# Nanobody recognition of a DeoR family regulator

The target is a DeoR family transcriptional regulator from Prevotella, possibly a single domain of it.

Target sequence: MGNFNERQAQIIKLFADEPTAMVTIKDLEVKFGVSPTTAKSDIIGLLGENIVSEISLNKVKRAYIKGDGLDELLSKA

Starting nanobody (VHH): QVQLVESGGGLVQAGGSLRLSCAASGFTSRLDPVAWFRRAPGKEREFVAYIYWLSGDTEYTDSVKGRFTISRDHAKNTVSLQMNSLRPEDTAVYYCAKQDWSEYRIRVYWGQGTRVTVSA

The two are predicted to dock like this:
Amino acid sequence: MGNFNERQAQIIKLFADEPTAMVTIKDLEVKFGVSPTTAKSDIIGLLGENIVSEISLNKVKRAYIKGDGLDELLSKA
Amino acid sequence: QVQLVESGGGLVQAGGSLRLSCAASGFTSRLDPVAWFRRAPGKEREFVAYIYWLSGDTEYTDSVKGRFTISRDHAKNTVSLQMNSLRPEDTAVYYCAKQDWSEYRIRVYWGQGTRVTVSA
């Protein structure tokens, strides 16, 4: 069972409310007041469930968009 | 009312320069990135550059690094994209986008786009 912490639940809600959003790790650090490591850990959990998908901004920077699994998750909730 | 208006597009020879501008009005928050995306004929919209309004932090897609510079003007509430050493591959409709973060949600606003054509 996919247990999500409060920050992850908010990320799920942000993408559910605005499916075209693109967020970076820095966006999450600022939003939640957490370290880069913590923000990355939250995103890794969501990537593993296909709730978000990773895109490359360039060779070193990534951003995160709505994944195909988000709609599936929301239909089961 | 919330509005983004792009300007500065046009036809230019390869090797030339253009400066795009994105004027923003009606936004209630400044804690967001403003970005440029582009869509070439027959392709999906792709990321070009962003700037964080407060910090000034920037990023660029690899193909434009060293040629394009994104900047912001707090007084005019605008974001600009200086495009130098233009190539035919830069031909696209360029869009600015702003993510507007609030306590309760995120919203993404898109401009209508400005066309850039780079002739060989």

The site combines target helix residues, including L14, K26, D27 and K31, with loops around M22 and L57. Numbering is sequential along each chain, not by an antibody scheme. Structures and effects on binding are computed rather than measured, each outcome reflecting how a predictive model rates the interface. Every mutant is made from, and compared with, the best design so far, called the incumbent.

## E59D/R107K/V108H

Binder E59 hydrogen-bonds to target N58 and rests against K61. Binder R107 grazes target E18, while V108 covers target E18 and A21. The mutant is strongly disfavored by the calculation. No reliable binding geometry emerges, so contacts cannot apportion the loss.

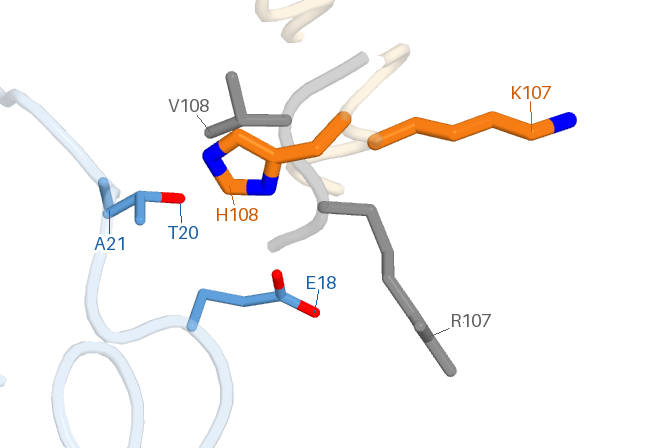
V108H and R107K near target E18, T20 and A21, with old side chains gray, new ones orange and target residues blue. Only one of the repeated predictions is pictured each time, with dashes for its possible hydrogen bonds; some don't hold up in repeat predictions, and the text doesn't count them.

## E103Q/V108N

In CDR3, E103 brushes target K31, and V108 hydrogen-bonds through its backbone to target E18. The calculation heavily disfavors the pair and leaves the complex uncertain. Asparagine may suit the valine's niche poorly, but its effect is not isolated.

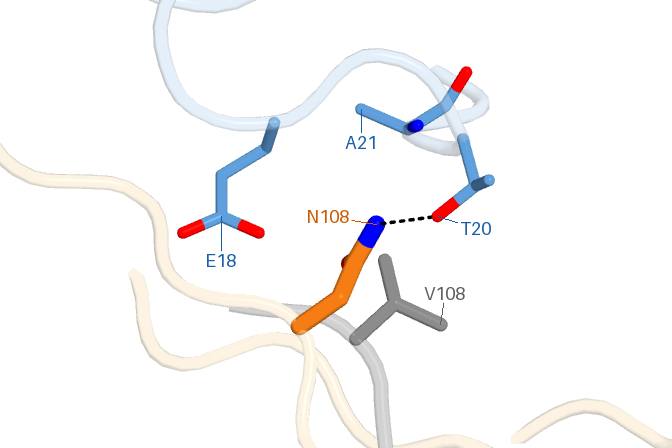
V108N beside target E18, T20 and A21.

## S102H/I106Y

Binder S102 skims target K31, and I106 nestles against target L14, E18 and A21. Enlarging both is strongly disfavored, with no dependable pose. Tyrosine may be too bulky for this patch, although the histidine could also contribute.

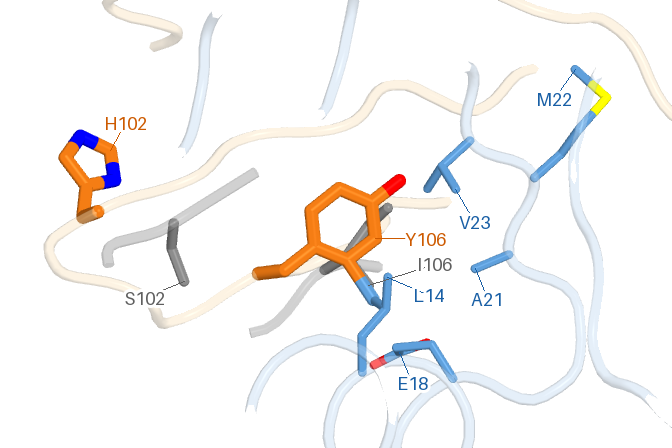
I106Y and S102H with target L14, E18 and A21.

## Y52F/D57T/V108G

In CDR2, Y52 hydrogen-bonds to target T24 and D27, and D57 forms a salt bridge with target K26. Binder V108 lies on target E18 and A21. This combination is disfavored by a wide margin and cannot be placed confidently. Removing a hydroxyl, a charge and a packing side chain together probably strips away too much.

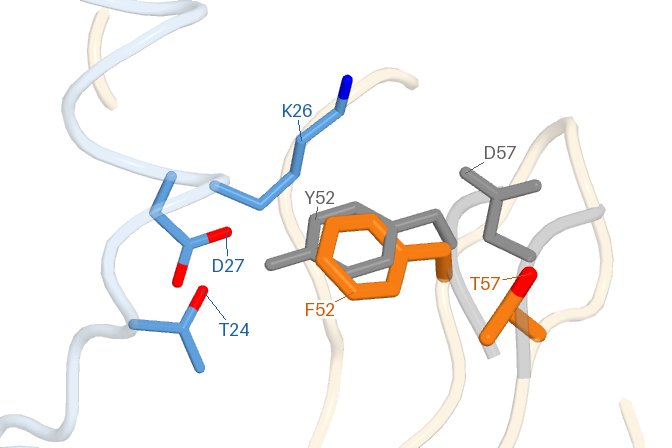
Y52F and D57T facing target T24, K26 and D27.

## Y50T/R107N

Binder Y50 leans on target L57, whereas R107 hardly reaches target E18. The calculation strongly disfavors the mutant. Its pose is unresolved, but threonine is plausibly too short to replace the ring against the leucine.

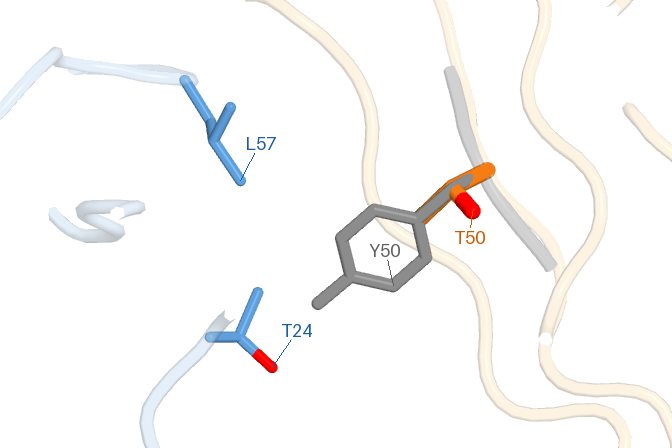
Y50T laid onto the incumbent's pose, near target T24 and L57.

## E59D

This edit alone shortens the CDR2 glutamate that meets target N58 and K61. It is disfavored, and no trustworthy pose results. Because the charge is unchanged, reach is the likely issue.

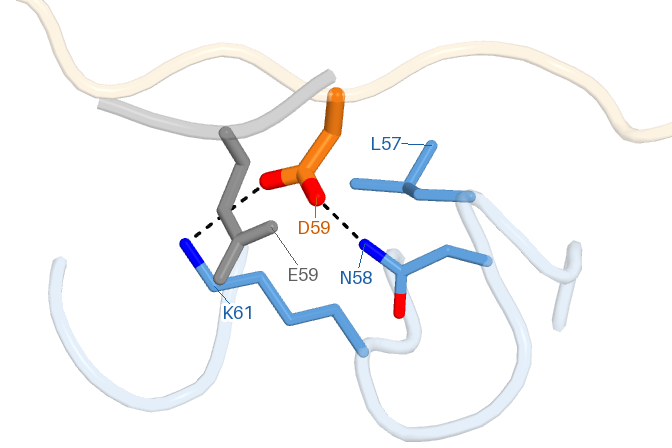
E59D near target L57, N58 and K61.

## Q99F/W101L/R105L

Binder Q99 hydrogen-bonds to the backbone of target M22, W101 spans target L14, V23, D27 and K31, and R105 grazes target L14. The calculation sharply disfavors these edits and settles on no clear pose. Phenylalanine cannot supply the hydrogen bond and leucine covers less surface than tryptophan, either of which could matter.

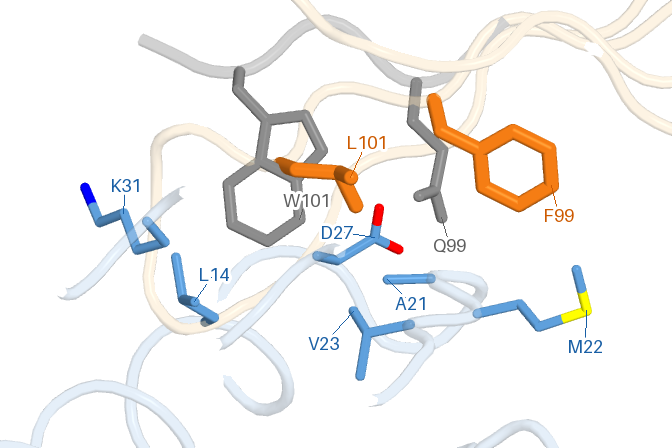
W101L and Q99F laid onto the incumbent's pose, with target L14, M22, D27 and K31.

## Y104E/R107P

Binder Y104 has no persistent target contact, and R107 only skims target E18. The pair is strongly disfavored, leaving the geometry uncertain. Direct contacts do not explain this, though proline might distort CDR3.

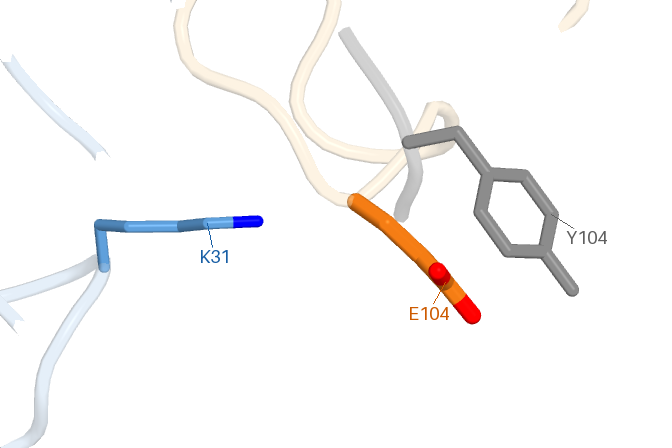
Y104E with target K31.

## P33K/I106S/V108S

P33 in CDR1 scarcely meets target D27, while binder I106 and V108 together cover target L14, E18 and A21. Strongly favored by the calculation, this mutant replaces the starting design as incumbent.

Binder K33 forms a salt bridge with target D27 and a hydrogen bond to the target M22 backbone. The serines give up packing, although the backbone bond to target E18 survives. Binder L31, Y50 and W101 gain contact with target K31, T24 and L28, respectively. The new polar contacts may outweigh the lost packing, but no edit is tested alone.

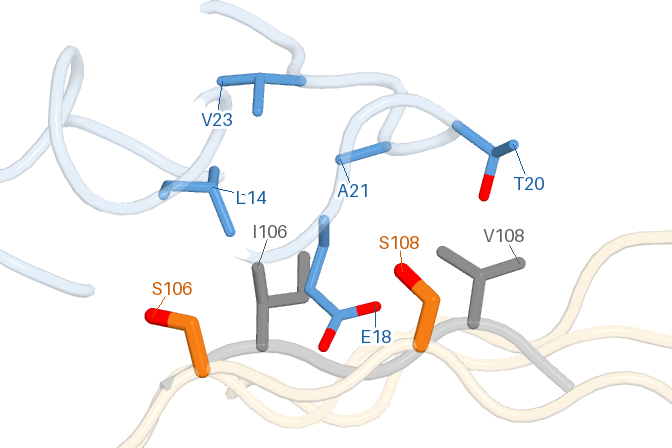
V108S and I106S beside target L14, E18 and A21.

## K33R

Binder K33 links target D27 and the M22 backbone. The calculation is essentially indifferent to arginine, so lysine stays. Arginine keeps both interactions, suggesting that either long, positive side chain serves.

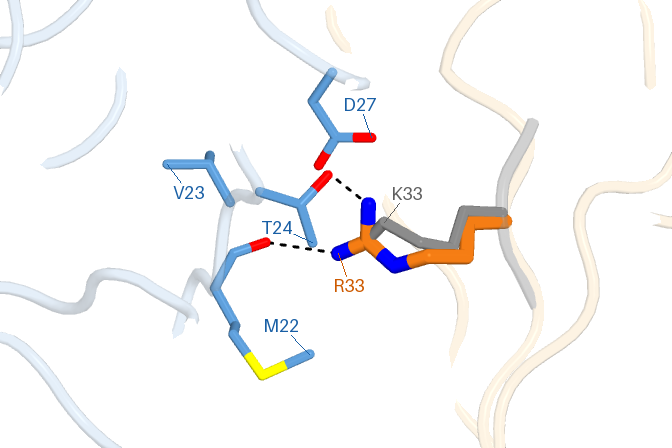
K33R near target M22 and D27.

## S55D

S55 in CDR2 lies just within reach of target K26. Aspartate is favored and is carried forward. It joins binder D57 in pairing with that lysine, and this salt bridge probably explains the gain. Elsewhere, binder W110 settles on target T20 while S106 eases away from target L14.

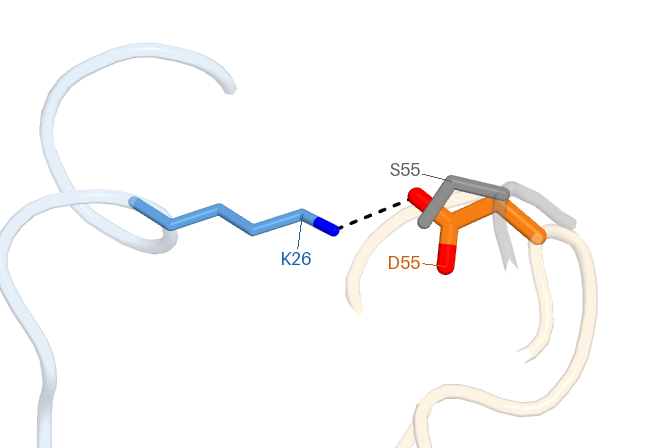
S55D facing target K26.

## Y52K

Binder Y52 hydrogen-bonds to target T24 and D27 and lies against K26 and D27. The calculation strongly disfavors lysine here. Although it forms a salt bridge with target D27, the pose shifts, and framework F37 and F47 lose target M22. An ion pair apparently cannot replace the tyrosine's fit.

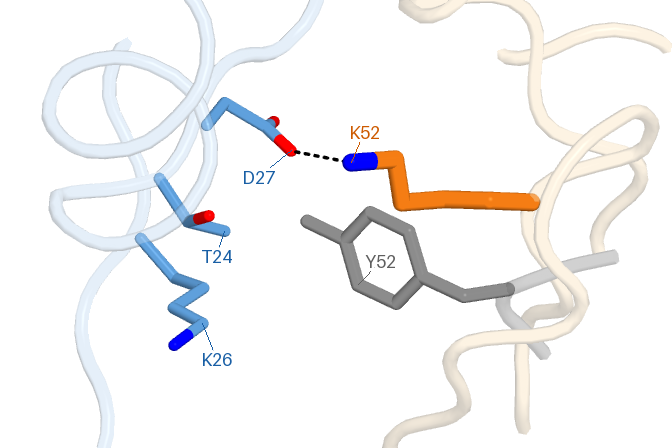
Y52K with target T24, K26 and D27.

## S106I/S108T

Binder S106 only brushes target L14 and E18, and S108 holds target E18 through its backbone. The mutant is favored and becomes the incumbent.

The restored I106 covers target L14, E18 and A21, and T108 adds packing against target E18. Binder E103 gains a backbone bond to target K31, while K33 loses its bond to target M22 and W110 leaves target T20. Fuller coverage by branched side chains probably outweighs these losses.

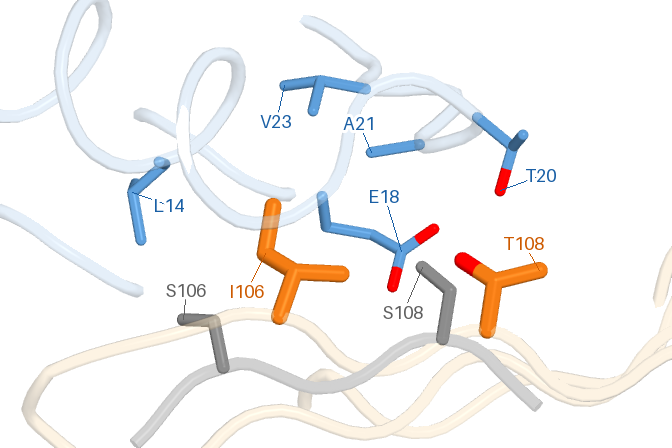
S108T and S106I beside target L14, E18 and A21.

## L31W/Y52Q

L31 in CDR1 rests on target D27, V30 and K31, and binder Y52 bonds to target T24 and D27. This pair is heavily disfavored. The tryptophan finds no lasting contact, the glutamine merely grazes target D27, and binder R30 loses target V30. Reduced contact with this helix is the likely cause.

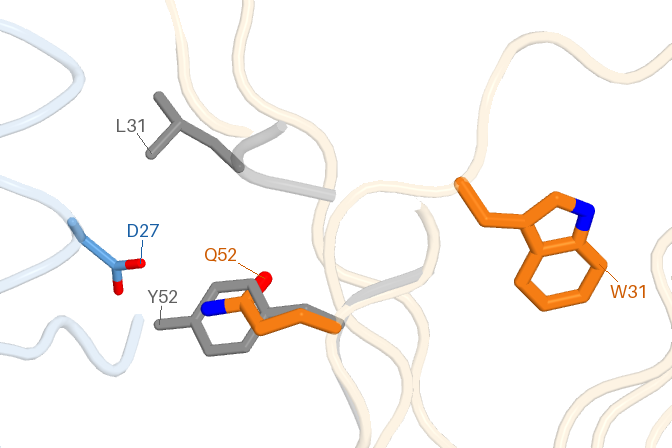
L31W and Y52Q near target D27, with the old binder laid onto the new pose.

## L31D/W101M/S102Q

Binder L31 and W101 both press on target D27 and K31, and S102 skirts target K31. The calculation disfavors the mutant. Binder D31 just reaches target V30, and M101 gives up target L14 and V23. New hydrogen bonds, including one from the binder Q102 backbone to target K31, seem not to repay the lost hydrophobic packing.

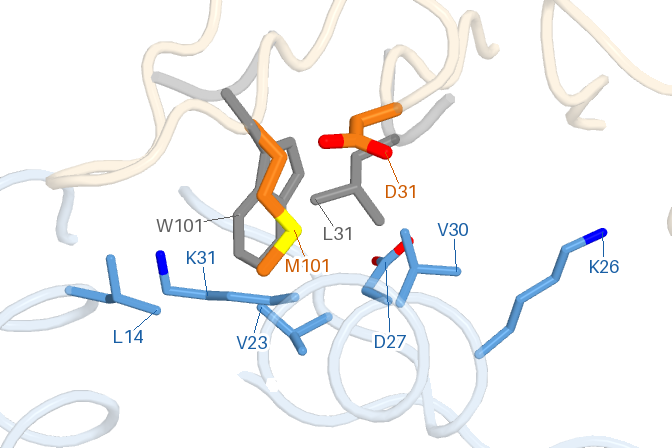
W101M and L31D with target L14, V23, D27, V30 and K31.

## Y104M

Binder Y104 now lies at the fringe of target L14, D17 and K31. Methionine is neither favored nor disfavored, and the incumbent stands. Its contacts are equally marginal, which suggests a peripheral position.

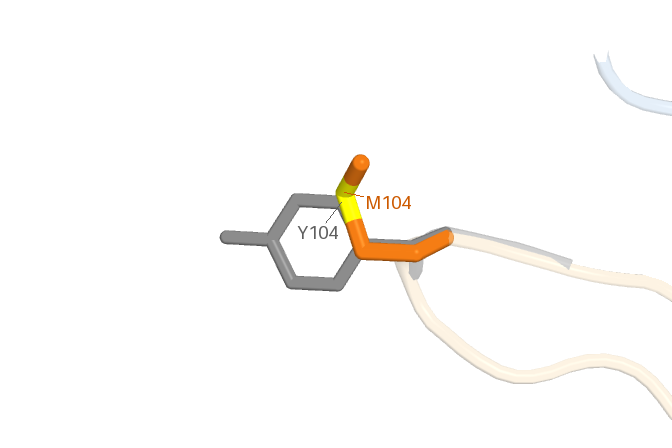
Y104M, with no target residue close enough to draw.

## Q99H/T108V

Binder Q99 bonds to the target M22 backbone, and T108 sits against target E18. The calculation favors the pair, and both edits are kept.

Binder H99 retains the hydrogen bond and also packs against target M22, while V108 regains target A21. Binder K33 recovers its bond to target M22, and W110 again engages target T20. Snugger packing probably helps, though the edits cannot be credited separately.

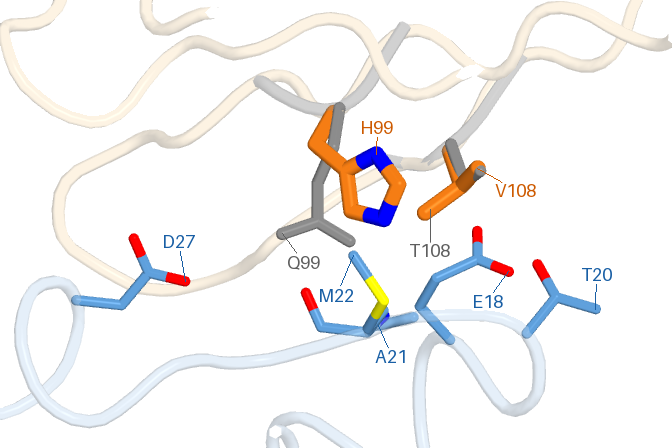
T108V and Q99H near target E18, A21 and M22.

## The resulting design: P33K/S55D/Q99H

This last incumbent is the best overall and is strongly favored over the start, with a confidently predicted interface. Binder positions 106 and 108 have returned to their original residues.

Final sequence: QVQLVESGGGLVQAGGSLRLSCAASGFTSRLDKVAWFRRAPGKEREFVAYIYWLDGDTEYTDSVKGRFTISRDHAKNTVSLQMNSLRPEDTAVYYCAKHDWSEYRIRVYWGQGTRVTVSA

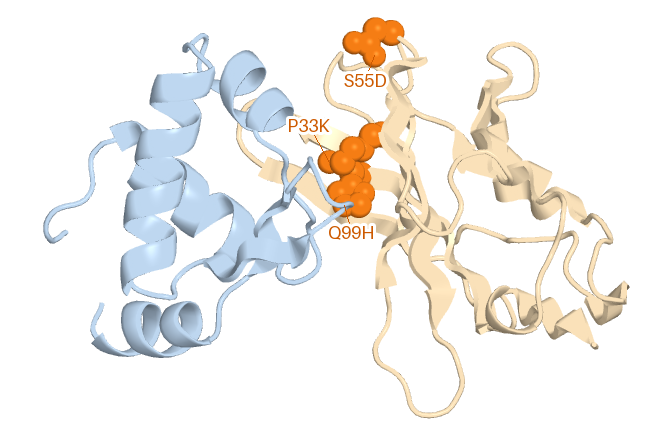
The whole complex, with target pale blue, binder pale orange and side chains that differ from the start as orange spheres.

## What this target wants

The predictions favor complementary charges along the target helix: lysine or arginine at binder position 33 for target D27, and aspartates at 55 and 57 for target K26. They prefer tyrosine at binder 52, combining packing with hydrogen bonds, and glutamate over aspartate at 59 for reaching target N58.

The best modelled interface also has broad nonpolar contact. Binder L31 and W101 cover the target helix, while I106 and V108 supply branched side chains for the patch around target A21. Binder F37, F47 and Y50 offer aromatic faces to target M22 and L57, and binder H99 both bonds to and packs against target M22.

The calculations argue against replacing binder Y52, even for a salt bridge. With less certainty, because the edits come in groups, they also discourage shrinking binder Y50 or W101, placing tryptophan or aspartate at 31, putting rings at 106 or 108, and introducing proline at 107.